# Nanobody design against thiamine monophosphate synthase

The target is thiamine monophosphate synthase from Chlorobiaceae.

Target sequence: MKHNRKKETPLPRLHLISSGKESSDTSTPLLNQLSLLPGSFPCMVQIREKQLNAKELLNLALKARAIKAPEGTLLLINERADIALAAGLDGVHLPESGCSASKLRPFTPGMIYGYSVHSASALRMAEESGADYLLFGPVFDTPSKRRYGAPQGLEKLGALCRSTSLPVFALGGISPMNARFCMDKGAYGIAGISLFQERSRLAEIIEQLYLHLHP

Starting nanobody, numbered sequentially along the chain: EVQLVESGGGLVRAGGSLRLSCAASLRTSRSSYYSMGWFRQDPGKEREFVAAIAGRFDYISYPDSVKGRFTISKDNARNAVYLQMNNLKPEDTAVYYCAVARGKLEEPDVVDYWGQGTQVTVSS

Predicted structure:
Amino acid sequence: MKHNRKKETPLPRLHLISSGKESSDTSTPLLNQLSLLPGSFPCMVQIREKQLNAKELLNLALKARAIKAPEGTLLLINERADIALAAGLDGVHLPESGCSASKLRPFTPGMIYGYSVHSASALRMAEESGADYLLFGPVFDTPSKRRYGAPQGLEKLGALCRSTSLPVFALGGISPMNARFCMDKGAYGIAGISLFQERSRLAEIIEQLYLHLHP
Amino acid sequence: EVQLVESGGGLVRAGGSLRLSCAASLRTSRSSYYSMGWFRQDPGKEREFVAAIAGRFDYISYPDSVKGRFTISKDNARNAVYLQMNNLKPEDTAVYYCAVARGKLEEPDVVDYWGQGTQVTVSS
């Protein structure tokens, strides 16, 4: 039996993704976000900093792990299971083309694995790869994603959520004003990048989102 | 091929309790992405969703009609799912079916495998 408490506890319903703009060894936006998380609202926090080399990324992960986060908050990293293991993180988030979680799991007992999915076939592959949760998006229009076509939309989100028993986090253009529509379609929770970047409003936004996550 | 065998039904007075069990012949450990649960049916009506449990972290759902009175659980070692039914009412009288689906259990159409059913009768 593994002694990882995450196996026995449902995942948090908010999934914060780091800015992608970490560029120094000094105090960083991610570390500030972690220190400002409200105590009543556990989150998933994904370190996603593709511009950092392995040494820099490990250093950031170790610093992030050292911050006292609210009880139940989970720290994950994009792609790098090796860094997750070295820094004692709670899990790894993989792209559609990522390694099979079931192949990685013998080396990373107790870790949580998620996948980004954009289609029904990717969903089936993620399930067979041993996913614990899914990210699906963009659900709503966002300026940064307009060049890649129309957003997936609420109907595709709903269809995806109904076809799997895995938790689905909705991503892309989500705010406190539209989050409930995602929850009504069966999303387990909400994910975001820019949504959580305004430091002075972080706790307020999290609290507002939680109203829709626990009606 | 999956076989689901229910047990634990019977006759009980209003306010009483019953515990239903469902044993599966298929390895439930490989089905971390399957939902398991219960539906019930009155004669001449469609099957009604009662409870579901799914995933590594035991994600659970109930309709409002049973919330707070019924509790679903599972035992992966025994490949079994259980429904604890408390404070039973005459309107809970029905045939209860164990069900398994790859997606979320919310409508009968999504169910991949059904059990044979077990009768629950609640007398006033």

All structures and effects described here are computational predictions, evaluated at the interface rather than measured.

## Design 1

With leucine in place of Tyr34, lysine in place of Phe57 and aspartate in place of Glu106, predicted binding is much weaker. No reliable pose emerges. Of these binder residues, only Phe57 in CDR2 had substantial contacts, lying against target Thr9, Pro10, Leu11, Ile112 and Asp132. Putting a charge on that partly hydrophobic patch is a plausible cause. The starting nanobody remains the reference, the best design so far.

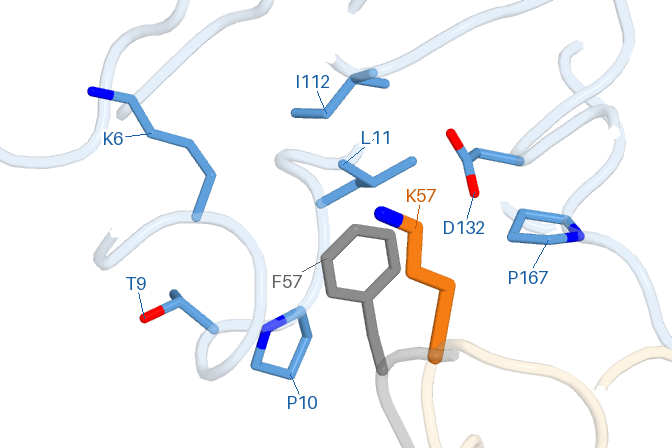
Lysine (orange) in place of Phe57 (gray), overlaid on the reference pose near target Leu11, Ile112 and Asp132 (blue). In every panel, a dashed line is a polar contact in that particular model; a bond that most other predictions lack is treated as absent in the text.

## Design 2

Tyrosine in place of Arg56 and glycine in place of Phe57 are computed to be highly unfavorable. Arg56 formed a salt bridge with target Asp132 and hydrogen bonds to the backbone of Gly110 and Met111. Tyrosine lacks its charge and glycine has no side chain to pack, so either swap could explain why the pose becomes uncertain.

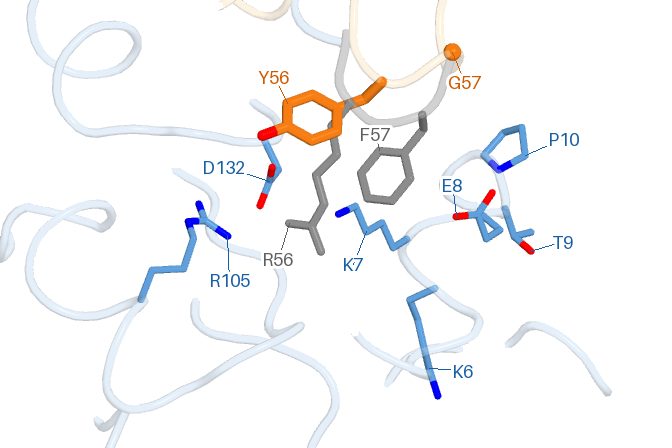
Tyrosine in place of Arg56 and glycine in place of Phe57, overlaid on the reference pose near target Pro10, Arg105 and Asp132.

## Design 3

Phenylalanine in place of Tyr33 and isoleucine in place of Tyr59 are expected to enhance affinity. In CDR1, Phe33 keeps the contacts with target Glu127 and Ser165 and adds Leu166. In CDR2, Ile59 leaves target Pro10 but still rests on Pro167 and Tyr188. Both swaps shed a hydroxyl, which may suit these nonpolar contacts, though their effects cannot be separated. This becomes the reference.

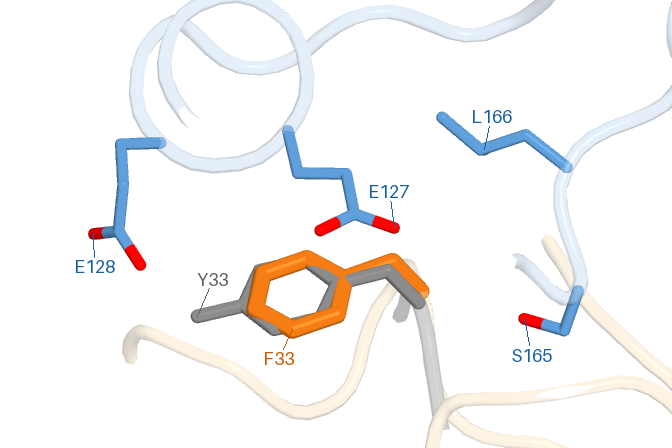
Phenylalanine in place of Tyr33, with target Glu127, Ser165 and Leu166.

## Design 4

With alanine in place of Gly103, predicted binding is stronger. This CDR3 glycine only skimmed target residues 162 to 165. Alanine settles against Ser163, and the binder's Lys104 gains packing on target Arg162. The added methyl probably fills a small gap and may steady the loop. The swap joins the reference.

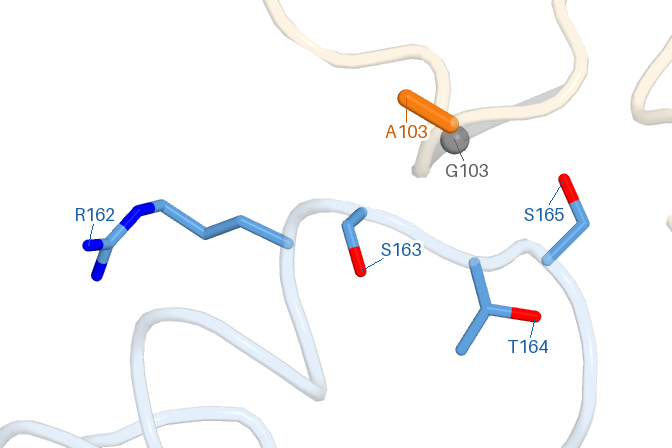
Alanine in place of Gly103, beside target Arg162 through Ser165.

## Design 5

Tyrosine in place of Arg56, with glycine in place of Ala103, is expected to reduce affinity sharply. The model finds no dependable pose. Earlier designs docked with Gly103, so the likelier cause is losing Arg56's bonds to target Asp132, Gly110 and Met111. The reference keeps both residues.

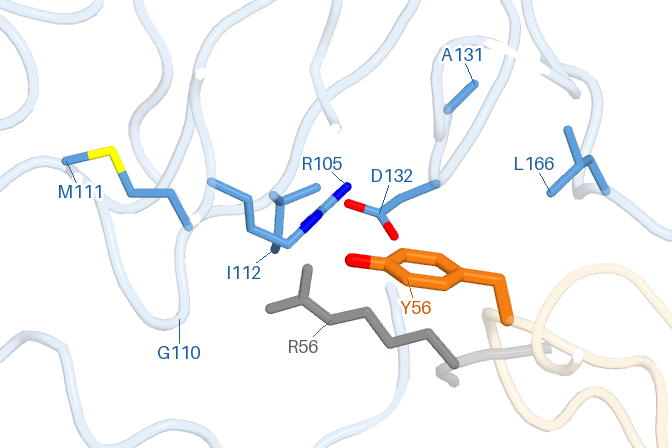
Tyrosine in place of Arg56, overlaid on the reference pose near target Gly110, Met111 and Asp132.

## Design 6

Arginine in place of Ser32 leaves predicted binding about the same. The serine had little contact. Arginine reaches target Asp132 for a salt bridge but also approaches the positive Arg105, so attraction and repulsion may cancel. The swap is not kept.

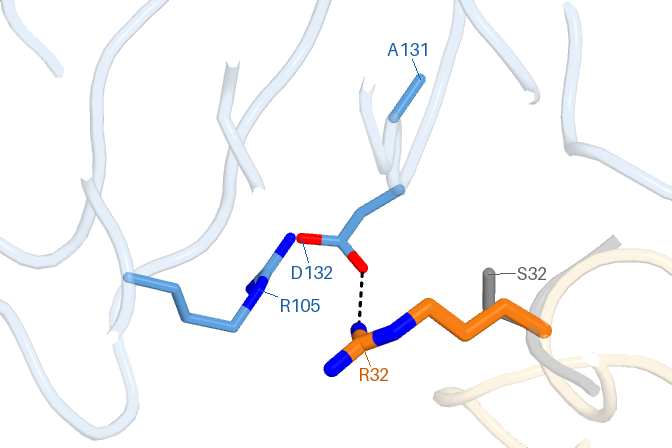
Arginine in place of Ser32, with target Arg105, Ala131 and Asp132.

## Design 7

Isoleucine in place of Tyr34 and threonine in place of Ser35 are computed to be unfavorable. Both original residues only brushed target Ser165, and Thr35 now hydrogen-bonds to it. However, binder Arg102 loses its packing on target Glu127, and Lys104 its packing and backbone bond with Arg162. The β-branched side chains may displace CDR3, and the reference stands.

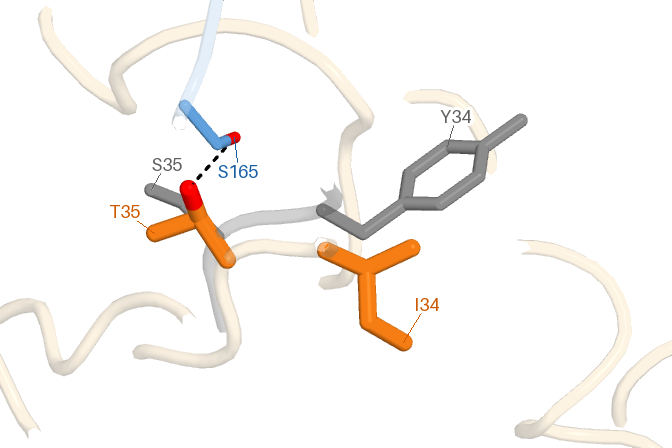
Threonine in place of Ser35 and isoleucine in place of Tyr34, near target Ser165.

## Design 8

For aspartate in place of Ser35 and histidine in place of Phe57, predicted binding is far weaker. The pose is too uncertain to assign contacts. Histidine may be too polar for target Leu11 and Ile112, while aspartate may bury a charge near Ser165. Neither is kept.

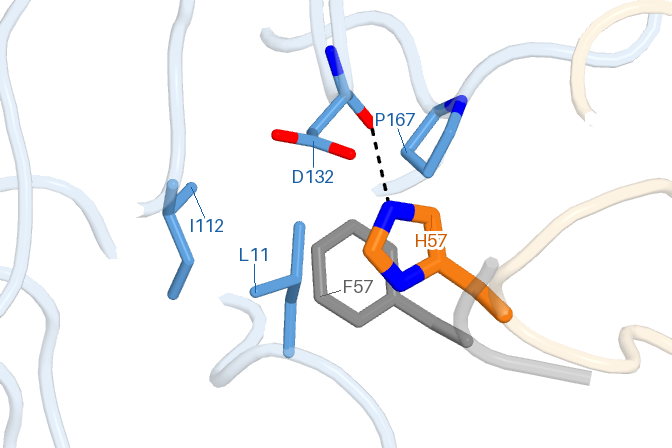
Histidine in place of Phe57, with target Leu11, Ile112 and Asp132.

## Design 9

Asparagine in place of Arg30, glycine in place of Ala54 and arginine in place of Phe57 are expected to reduce affinity greatly. No convincing pose results. Arg30 and Ala54 hardly met the target, so suspicion falls on trading Phe57's ring for a charge beside target Leu11 and Ile112. The reference is unchanged.

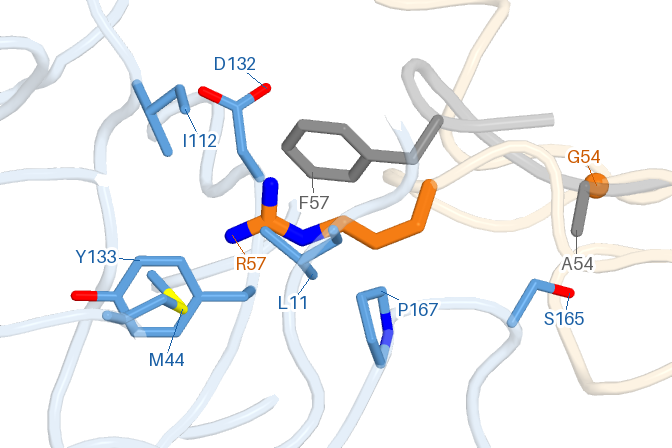
Arginine in place of Phe57 and glycine in place of Ala54, overlaid on the reference pose near target Leu11, Ile112 and Ser165.

## Design 10

With tyrosine in place of Arg30 and tryptophan in place of Phe57, predicted binding is weaker. Tyr30 gives up a marginal contact with target Glu128. Trp57 preserves the phenylalanine's packing, adds target Pro167 and hydrogen-bonds to the Asp132 backbone. These contacts do not explain the decline, and both swaps are dropped.

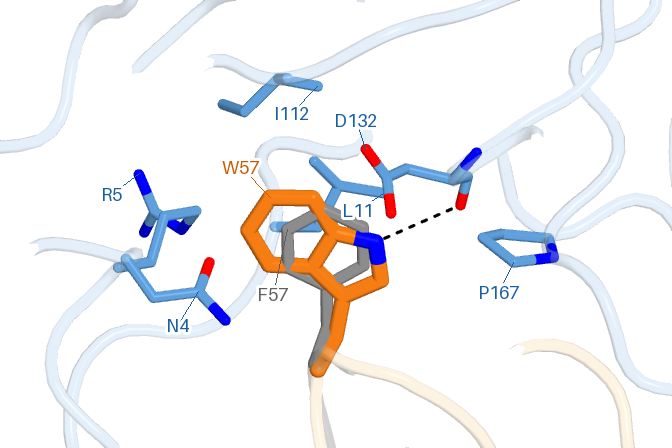
Tryptophan in place of Phe57, with target Leu11, Ile112, Asp132 and Pro167.

## Design 11

Aspartate in place of Lys104 is computed to be strongly unfavorable. The lysine lay along target Arg162, paired with its backbone and donated a hydrogen bond to the backbone of Gly186. Short, negative aspartate cannot supply that donor, which may be why no stable pose is found. Lys104 stays.

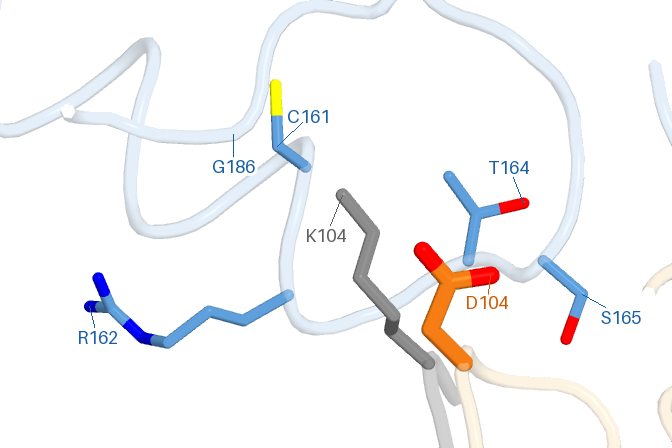
Aspartate in place of Lys104, overlaid on the reference pose near target Arg162 and Gly186.

## Design 12

Leucine in place of Arg102 and lysine in place of Ala103 make predicted binding much weaker. Leu102 keeps a hydrogen bond to target Ser165 but loses the backbone pairing there, the packing on Arg124 and Glu127, and the salt bridges to Glu127 and Glu128. Lys103 still meets target Ser163. Leucine may suit this charged surface poorly, or lysine may crowd the loop. The reference holds.

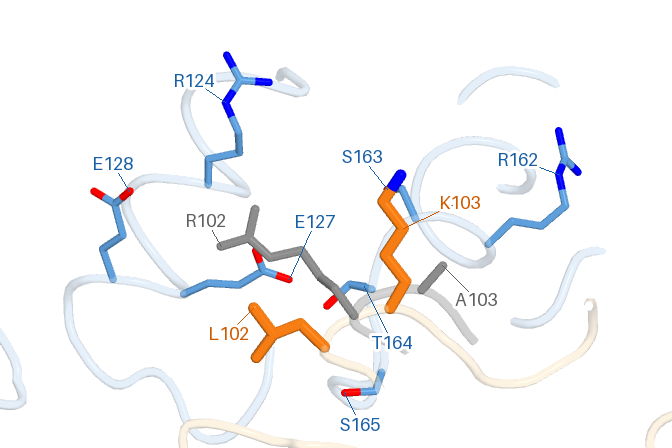
Leucine in place of Arg102 and lysine in place of Ala103, with target Glu127, Glu128, Ser163 and Ser165.

## Design 13

Glutamate in place of Arg30, tyrosine in place of Phe33 and threonine in place of Ile59 are expected to reduce affinity severely. The pose is unresolved. Tyr33 docked in the starting design, which points toward the other swaps: Glu30 may repel target Glu128, and Thr59 offers Pro167 and Tyr188 less nonpolar surface. None is adopted.

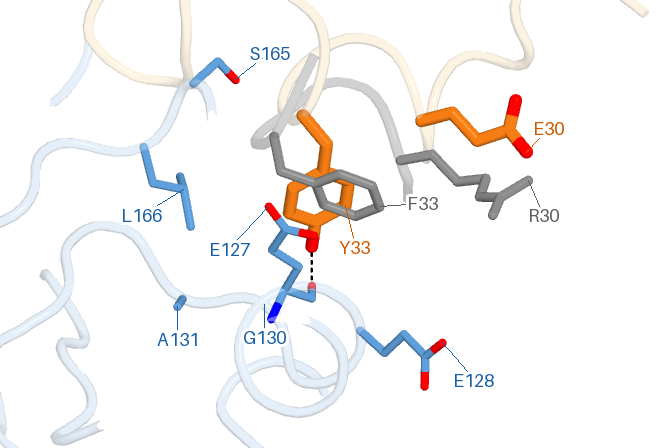
Tyrosine in place of Phe33 and glutamate in place of Arg30, with target Glu127, Glu128 and Leu166.

## Design 14

Threonine in place of Ser32, tyrosine in place of Phe33 and glycine in place of Ala103 are computed to be unfavorable. Position 32 stays peripheral. Tyr33 hydrogen-bonds to the backbone of target Glu127 but leaves Leu166, while Gly103 surrenders the packing on Ser163, and Lys104 that on Arg162. The lost packing probably outweighs the new bond, and the reference remains.

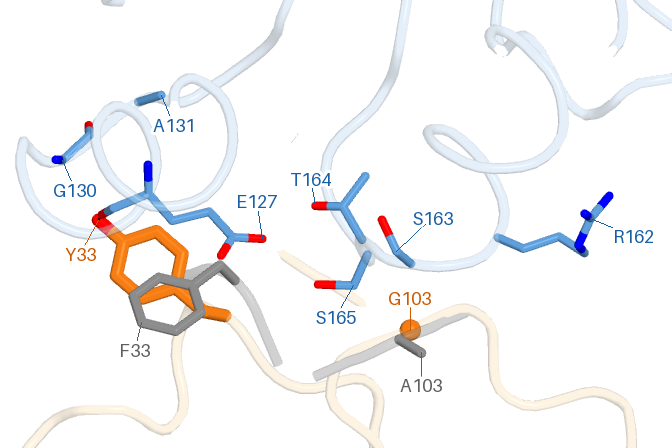
Tyrosine in place of Phe33 and glycine in place of Ala103, with target Glu127, Ser163 and Ser165.

## Design 15

With arginine in place of Ser32, threonine in place of Phe33 and threonine in place of Ile60, predicted binding is stronger. Thr33 keeps target Leu166 but releases Glu127, Arg32 only grazes Glu127 and Glu128, and position 60 has no consistent contact before or after. Binder Arg102 even loses its packing on Glu127 and its salt bridge to Glu128. The contacts leave the gain unexplained, but all three swaps enter the reference.

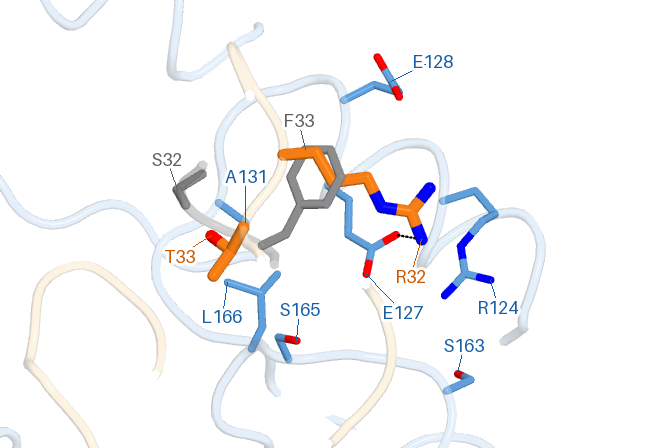
Threonine in place of Phe33 and arginine in place of Ser32, with target Glu127, Glu128 and Leu166.

## Design 16

Arginine in place of Ser31 and glutamate in place of Arg102 are computed to be roughly neutral. Position 31 loses its packing on target Glu128. Glu102 retains the arginine's backbone bonds to target Ser165 and adds a salt bridge with Arg124. Gain and loss may balance, and here the backbone of 102 seems to matter more than its charge. Neither swap is carried forward.

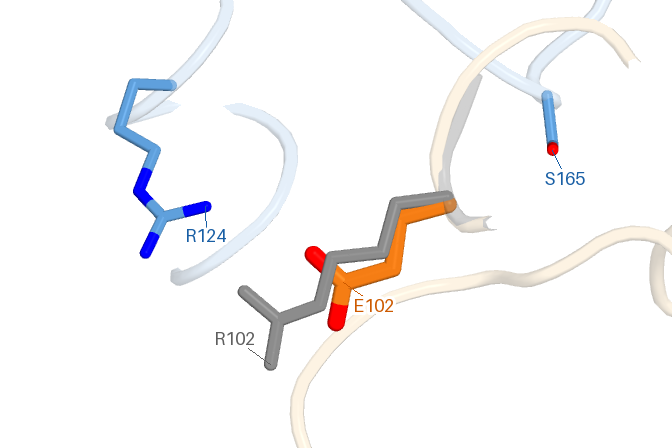
Glutamate in place of Arg102, with target Arg124 and Ser165.

## What the target favors

Design 15 is the best overall, with a confidently modelled interface and much stronger predicted binding than the start. It carries Arg32, Thr33, Ile59, Thr60 and Ala103.

Final sequence: EVQLVESGGGLVRAGGSLRLSCAASLRTSRSRTYSMGWFRQDPGKEREFVAAIAGRFDITSYPDSVKGRFTISKDNARNAVYLQMNNLKPEDTAVYYCAVARAKLEEPDVVDYWGQGTQVTVSS

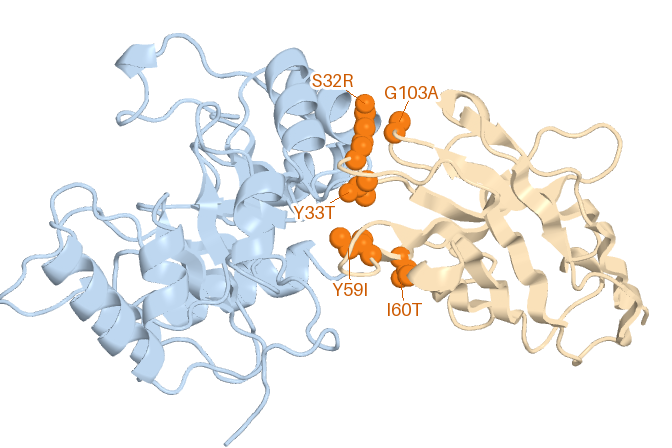
The final complex, with the target pale blue, the binder pale orange and side chains that differ from the start as orange spheres.

In CDR2, the predictions favor Arg56 for target Asp132 and the Gly110 and Met111 backbone, Phe57 against Leu11 and Ile112, and a hydrophobic residue such as Ile59 on Pro167 and Tyr188. In CDR3, they favor backbone bonding from position 102 to target Ser165, a small alanine at 103 against Ser163, and Lys104 spanning Arg162 and Gly186. In CDR1, the better designs place threonine or phenylalanine at 33 against target Leu166 and keep Ser35 beside Ser165.

The clearest thing to avoid is aspartate at 104. Replacing Arg56 or Phe57 also accompanies weaker predicted binding every time, though always alongside other swaps. Finally, an added salt bridge or hydrogen bond does not by itself ensure higher predicted affinity, particularly when existing packing is lost.